# Minibinder replacements against a putative ester cyclase

Small side chains such as alanine, glycine and threonine offer a binder little to grip, and this site on a putative ester cyclase from Actinomycetes had many of them, mixed with larger hydrophobic residues and a few charges. The chemical problem was to cover that surface closely while accommodating its polar groups.

Target sequence: MDAETVVRSYLTAGDAGAECTLAELVAKDVVTHAPGRVTIAGREATIATWRAARGGLSQLSHRVMEMVTRGDTVAVRVEVSGLHTGTFLGVPPTGARVTVDQALFVRLEEGRIVEMWEIVDTAAGLQQLGALGPRQLSPGG

Starting minibinder, 67 residues: DAYGIEQALFILQMFHHFLRENNLDLADMSREEAEEAVAEFLKYMKKVGFTVSTEIAKAVLDKAVSR

Here is the predicted structure of the unmutated complex.
Amino acid sequence: MDAETVVRSYLTAGDAGAECTLAELVAKDVVTHAPGRVTIAGREATIATWRAARGGLSQLSHRVMEMVTRGDTVAVRVEVSGLHTGTFLGVPPTGARVTVDQALFVRLEEGRIVEMWEIVDTAAGLQQLGALGPRQLSPGG
Amino acid sequence: DAYGIEQALFILQMFHHFLRENNLDLADMSREEAEEAVAEFLKYMKKVGFTVSTEIAKAVLDKAVSR
């Protein structure tokens, strides 16, 4: 399976909650560098992150807008969307449809994802959830 | 700083996931139960490969007990 097919399958499997497929697509010691310089270390943590996203957003969708491959690295521009039907980013459900831009740089070895860099327009997401006001920029708020 | 805010948001996302996976609802907990749930959550985060700063751990605890 070529690198771009692996990345598309990863996003499709994550959206679908296909955890056995996710486990086949990522290395045991996969590392994701997530927003806020959070390190997600390992296959189980990676799957847990997808569960958390699906718990907050129903109809979760990562639509591939563009991919560029160089060597073992795939850069992908993604449109992420879903319905805010569960608690997400600390915000109780609003019922709003959220759409944000995401970029991923995905490094592969032997047909498996070994490292990812994730950039997400979190501010746009929070704005759409009504959570970006002066008070709501404070931690814990 | 901006990275601190995004870290807090990510950790809160994971905290809510942890509560749901363990059939826990903060509204049903005493303060002591909420404190124990946060302690178990931080153990879970360390086990699965996350590093949570003391400042963020405190913010999660404050949120959990303030309801």
């Amino acid at each position: 399976m070529d690198a771009e097919t692996v990345v598309r399958s990863y996003l499709t499997a994550g959206d679908a909650g296909a955890e056995c497929t996710l486990a086949e697509l990522v290395a045991k010691d996969v590392v994701t560098h997530a927003p806020g310089r959070v390190t997600i270390a390992g296959r189980e943590a990676t799957i847990a992150t997808w569960r958390a996203a699906r718990g907050g957003l129903s109809q979760l969708s990562h639509r591939v807008m563009e991919m560029v491959t160089r060597g073992d690295t795939v850069a992908v521009r993604v449109e992420v969307s879903g319905l805010h039907t569960g608690t997400f980013l600390g915000v109780p459900p609003t019922g709003a449809r959220v759409t944000v831009d995401q970029a991923l740089f995905v490094r592969l070895e032997e047909g498996r994802i070994v490292e990812m860099w994730e950039i997400v327009d979190t501010a746009a997401g929070l704005q759409q959830l009504g959570a970006l006001g002066p008070r709501q920029l404070s931690p814990g708020g | 700083d901006a990275y601190g805010i995004e870290q807090a948001l990510f950790i809160l996302q994971m905290f809510h996931h942890f509560l749901r996976e363990n059939n826990l609802d903060l509204a049903d907990m005493s303060r002591e139960e909420a404190e124990e749930a946060v302690a178990e959550f931080l153990k879970y985060m360390k086990k699965v490969g996350f590093t949570v700063s003391t400042e963020i751990a405190k913010a999660v605890l404050d949120k959990a007990v303030s309801r």

All structures and effects on binding here were computed, and are plausible estimates rather than measurements. Each variant was made from, and compared with, the best design up to that point, called the parent sequence.

## K63→T

Binder K63 lay in helix 3, and its contacts were unknown because the starting design could not be placed reliably on the target. With K63→T, the binder was predicted to hold about as tightly as the parent sequence. Removing this long cationic side chain left the placement uncertain, and the replacement was dropped.

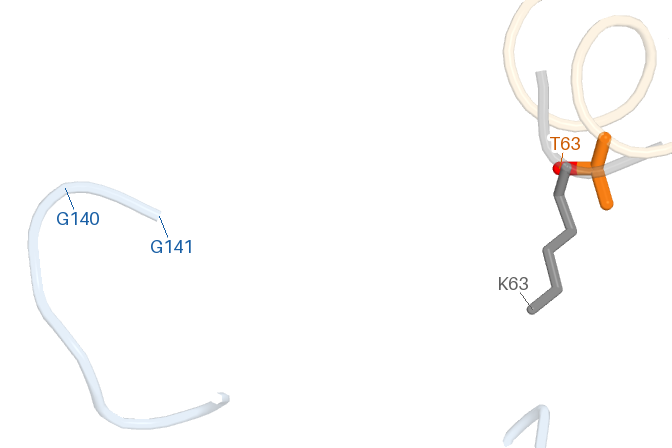
K63→T with target G140 and G141; close-ups show the old side chain in gray, the new one in orange and target residues in blue. Here and below, any dashes link polar atoms that lie close in one sampled model; the text goes by what most predictions agree on, which may be fewer bonds.

## I5→E and F50→Q

Binder I5 in helix 1 and F50 in a loop had no assignable partners. There was reason to expect that making both polar left binding neither stronger nor weaker. No clear binding mode emerged, and neither replacement was kept.

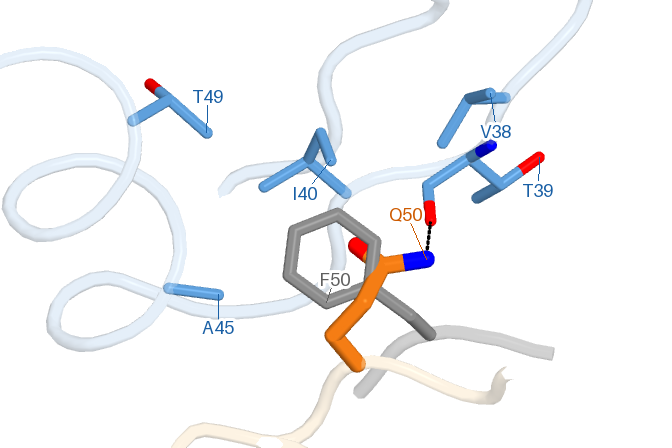
F50→Q with target V38, T39, I40, A45 and T49.

## R20→S

The contacts of binder R20, in helix 1, were likewise unresolved. The R20→S variant was judged equivalent to the parent sequence in predicted binding. The short serine made no consistent contact with the target, and arginine stayed.

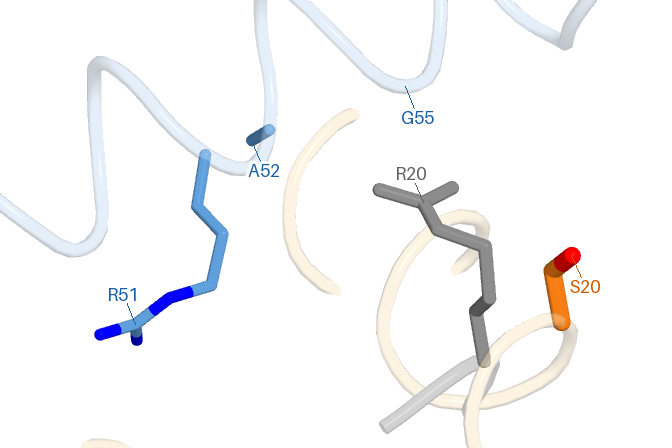
R20→S with target R51, A52 and G55.

## F10→L

Binder F10, an aromatic residue in helix 1, had no established partner. Replacing it with leucine gave parity in predicted affinity. L10 only grazed target V38, apparently too little to help, and was not adopted.

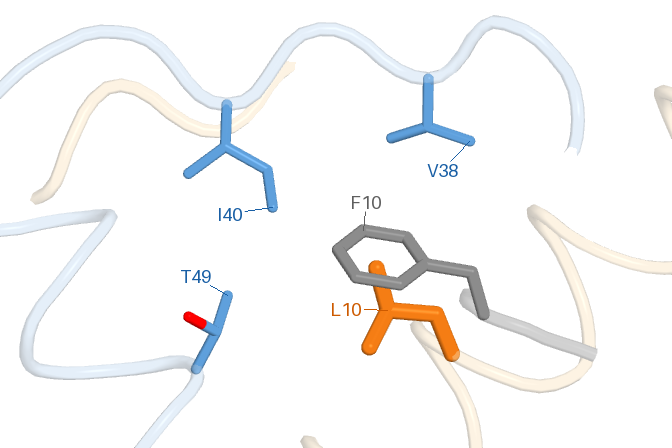
F10→L with target V38, I40 and T49.

## E6→Y

Binder E6 placed a carboxylate on helix 1, with unknown contacts. The E6→Y variant was predicted to bind less tightly than the parent sequence and was discarded. Lost charge or added bulk may have mattered, but the binder's position remained too uncertain to tell.

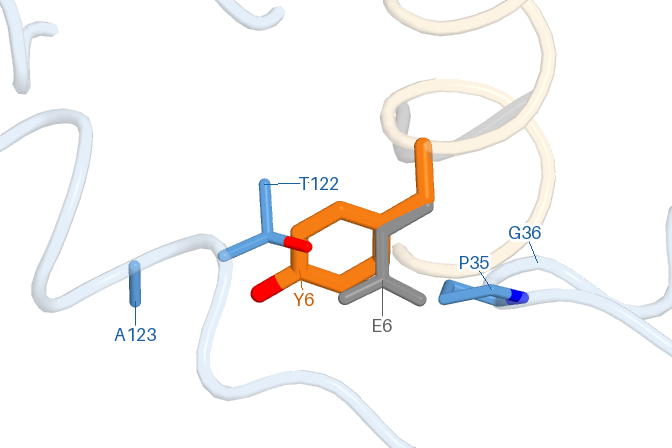
E6→Y with target P35, G36, T122 and A123.

## L12→F and E21→W

Neither L12 nor E21, both in binder helix 1, had defined contacts. With aromatic rings at both positions, the modelled interaction lost strength. No reliable structure explained the loss or separated the two replacements, and both were dropped.

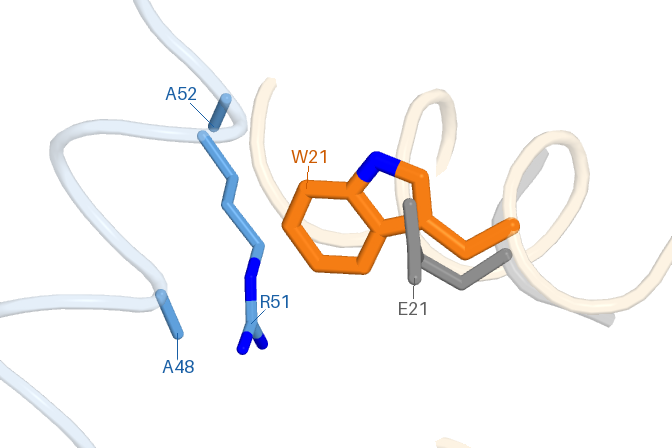
E21→W with target A48, R51 and A52.

## L9→H and K63→E

This variant made binder L9 in helix 1 more polar and reversed the charge of K63 in helix 3, neither having known partners. It was predicted to be as tight a binder as the parent sequence. Its orientation was still unsettled, and it was set aside.

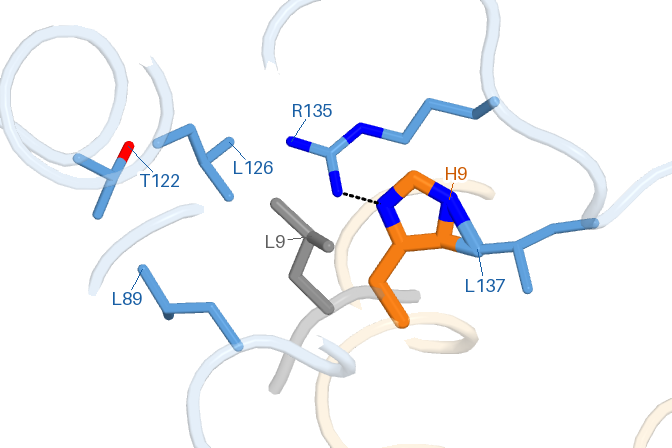
L9→H with target L89, T122, L126, R135 and L137.

## Q7→M and F10→V

Binder Q7 and F10 sat about a turn apart on helix 1, their contacts unresolved. Together the replacements were expected to weaken binding, and neither was kept. They removed a hydrogen-bonding amide and an aromatic ring, but without a dependable placement the cause stayed open.

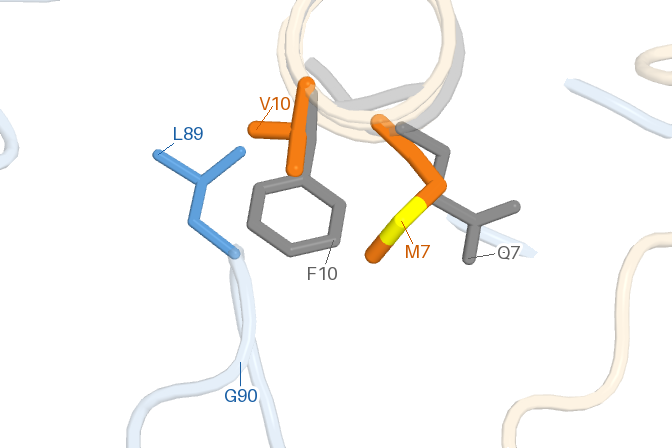
Q7→M and F10→V with target L89 and G90, the old binder overlaid on the new pose.

## A64→Y

Binder A64 offered only a methyl group on helix 3 and had no assignable contact. The A64→Y variant was judged far better in predicted binding and became the parent sequence. The binder now had a defined position, with Y64 against target P139. Aromatic rings pack well against proline, which may have helped, although this contact hardly explained so large a gain. Tyrosine may also have steadied the binder's own fold.

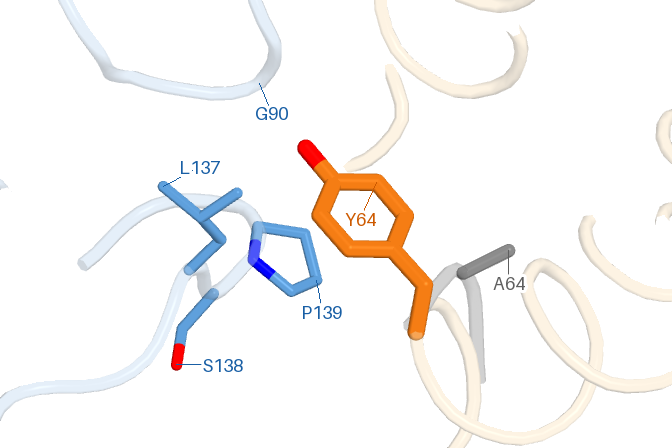
A64→Y with target G90, L137, S138 and P139, the old binder overlaid on the new pose.

## F10→I and H17→R

In helix 1 of the parent sequence, F10 rested on target V38 and I40, and H17 on target R51 and A52. Replacing both gave a large loss in predicted affinity, and the variant was rejected. The defined binding mode disappeared. Isoleucine may have covered the hydrophobic strand residues less well, or arginine may have been repelled by target R51; the pair did not distinguish these possibilities.

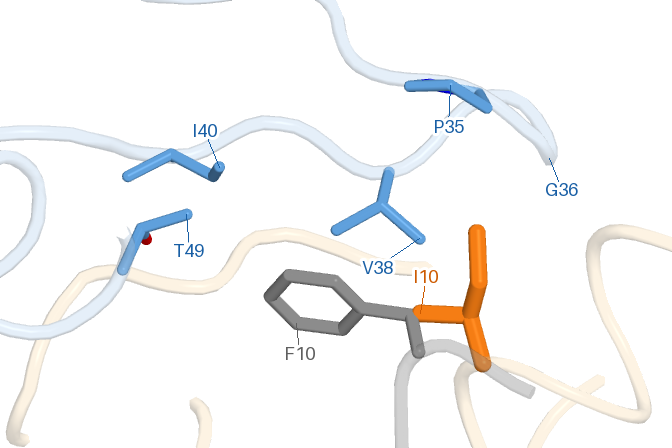
F10→I with target P35, G36, V38, I40 and T49.

## L26→F

Binder L26, in a loop, had no persistent contact with the target. The L26→F variant was predicted to bind about as tightly as the parent sequence. Phenylalanine found no lasting partner either, which probably explained the indifference, and leucine stayed.

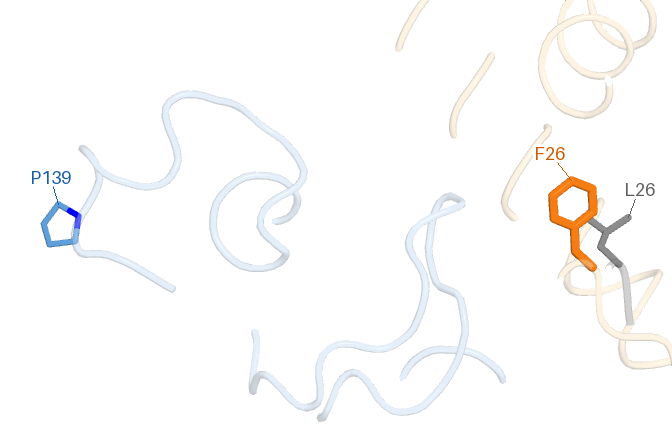
L26→F with target P139.

## Y3→K and V48→A

Binder Y3 in helix 1 made no regular target contact, while V48 in helix 2 packed against target E44 and A45. With both replaced, the modelled interaction kept its strength. K3 lay against target R37, bringing like charges together, and binder A48 only brushed target A41 and A45. Binder F10 gained contact with target T49, so added packing may have offset the repulsion and the smaller side chain. Neither replacement was carried forward.

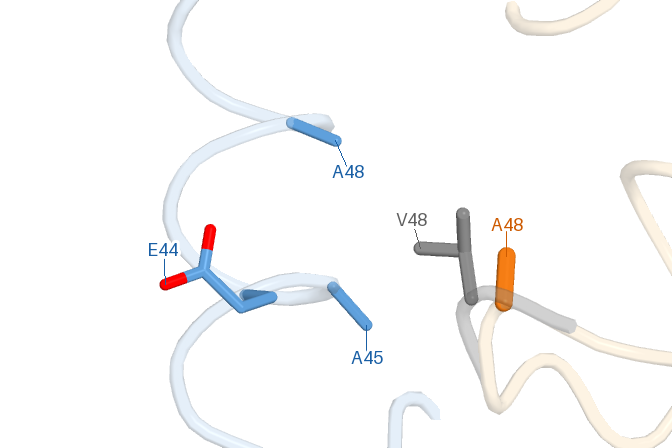
V48→A with target E44, A45 and A48.

## Q13→V

Binder Q13 in helix 1 touched target A52, F88 and L89 and hydrogen-bonded to the L89 backbone. Valine here gave a binder predicted to be as tight as the parent sequence. It kept the F88 and L89 contacts but lost A52 and the hydrogen bond. New packing of binder F10, L12 and Y64 on target T49, L89 and G90, respectively, may have compensated. Glutamine was retained.

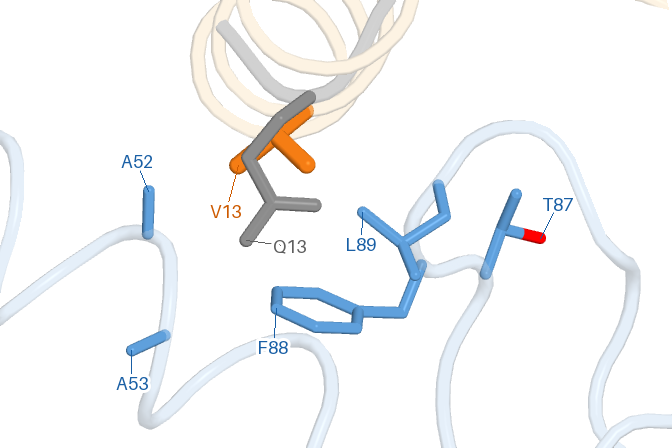
Q13→V with target A52, A53, T87, F88 and L89.

## Y3→D and T51→K

Binder Y3 lacked a steady partner, whereas loop residue T51 lay against target T39 and shared a backbone hydrogen bond with it. There was reason to expect stronger binding from this pair, and the variant became the parent sequence.

D3 packed on target G36 and R37 and formed a salt bridge with R37, while binder E6 and Q7 gained contact with G36. Binder K51 preserved the T39 interactions and also reached target A41. Charge pairing and the longer side chain were both plausible contributors, but neither replacement was tested alone.

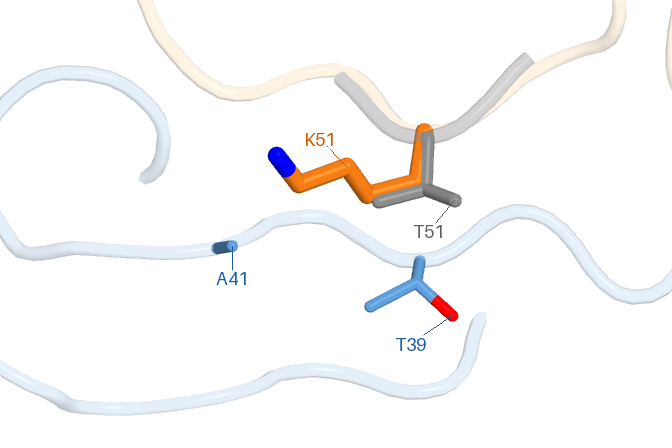
T51→K with target T39 and A41.

## D1→S and E55→D

Binder D1 at the N-terminus and E55 in helix 3 had no stable target contacts. The variant's predicted binding was judged equivalent to that of the parent sequence. S1 and D55 did not engage the target either, the likely reason for the tie, and were not kept.

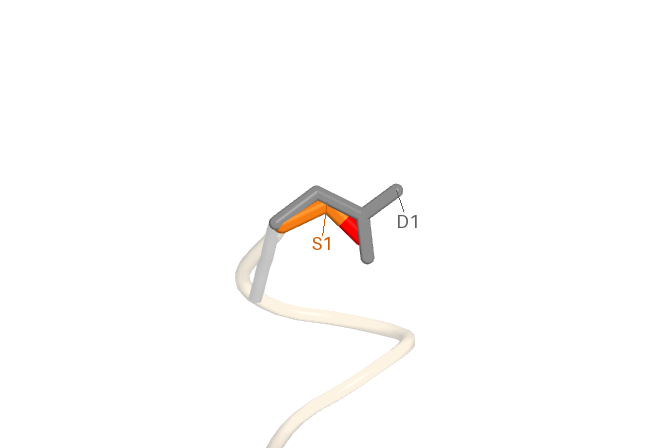
D1→S, with no target residue near enough to draw.

## D1→S and Q13→V

Binder D1 had no partner, and Q13 still touched target A52, F88 and L89 and bonded to the L89 backbone. The combination gave parity in predicted affinity and was not adopted. S1 stayed free, V13 kept only F88 and L89, and binder Q7 shifted its packing from target G36 to V38. This second tie suggested that the glutamine's hydrogen bond was dispensable when valine supplied the packing.

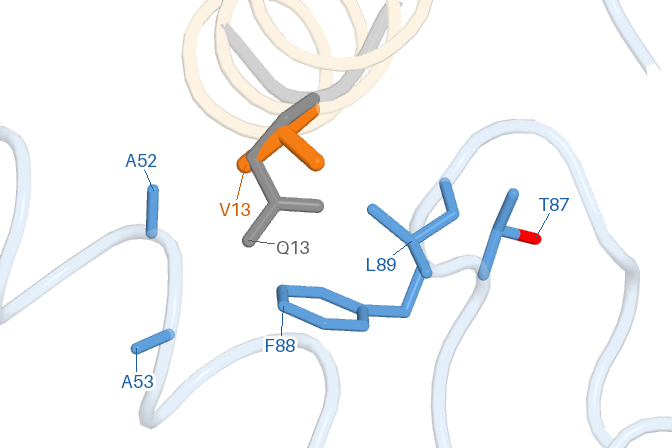
Q13→V with target A52, A53, T87, F88 and L89.

## Q13→I and F50→Y

Binder Q13 had those same contacts, and loop residue F50 sat against target I40 and A45. The double variant was predicted to bind less tightly than the parent sequence and was discarded.

Like valine, I13 kept only F88 and L89. Y50 preserved the ring's packing and added hydrogen bonds to the target T49 side chain and the A45 and T49 backbone. Binder Q7 moved from target G36 to V38, and L12 and Y64 gained contacts, but M14 lost its packing on target A48 and T49. The new hydroxyl may have crowded out M14 or been costly to bury, though a contribution from I13 could not be excluded.

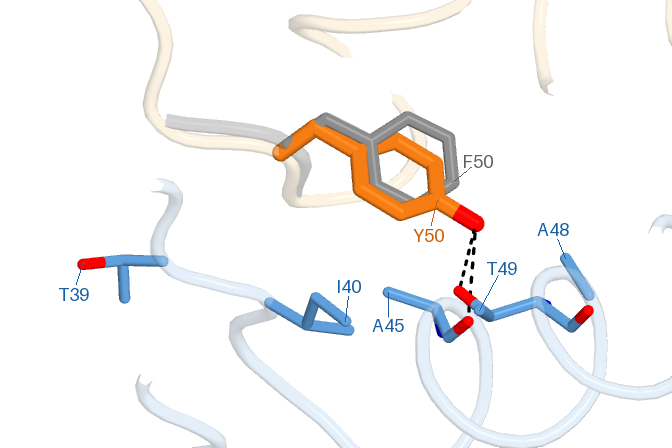
F50→Y with target T39, I40, A45, A48 and T49.

## What the predictions favored for this target

The best design carried Y3→D, T51→K and A64→Y. It had a confidently modelled interface and was predicted to bind far better than the start.

Final sequence: DADGIEQALFILQMFHHFLRENNLDLADMSREEAEEAVAEFLKYMKKVGFKVSTEIAKAVLDKYVSR

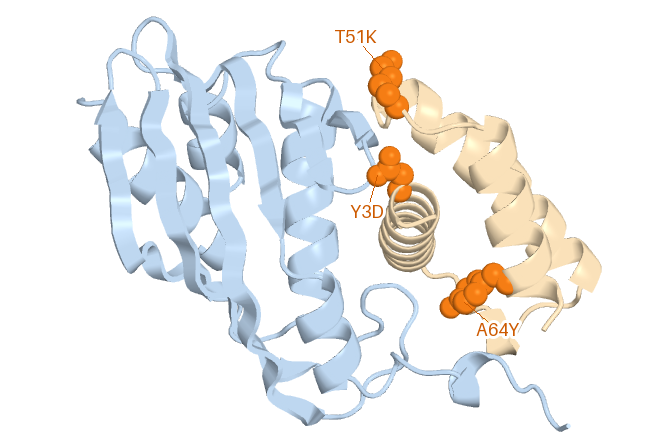
The final complex, with the target in pale blue, the binder in pale orange and side chains that differ from the start as orange spheres.

The predictions favored tyrosine at binder position 64, the source of the largest gain, although it was not among the final interface residues and may have acted indirectly.

Helix 1 carried most of the interface. Its hydrophobic side chains covered nonpolar or small target residues: F10 on V38 and I40, L9 on L89 and L126, and M14 on A48, T49 and A52. Binder position 13 accepted glutamine or valine against target F88 and L89, and H17 lay on target R51 and A52. Acidic D3 and E21 paired with target R37 and R51, while binder E6 hydrogen-bonded to target T122, and Q7 and R20 to the target backbone. In the binder's loop, G49 and K51 made backbone hydrogen bonds with target A41 and T39, holding F50 against target I40 and A45.

The predictions argued against tyrosine at position 6 and against the pairs F10→I with H17→R, Q7→M with F10→V, L12→F with E21→W, and Q13→I with F50→Y. Overall they favored close hydrophobic packing, backbone pairing and acids facing the target's arginines, and extra hydrogen bonds did not guarantee a gain.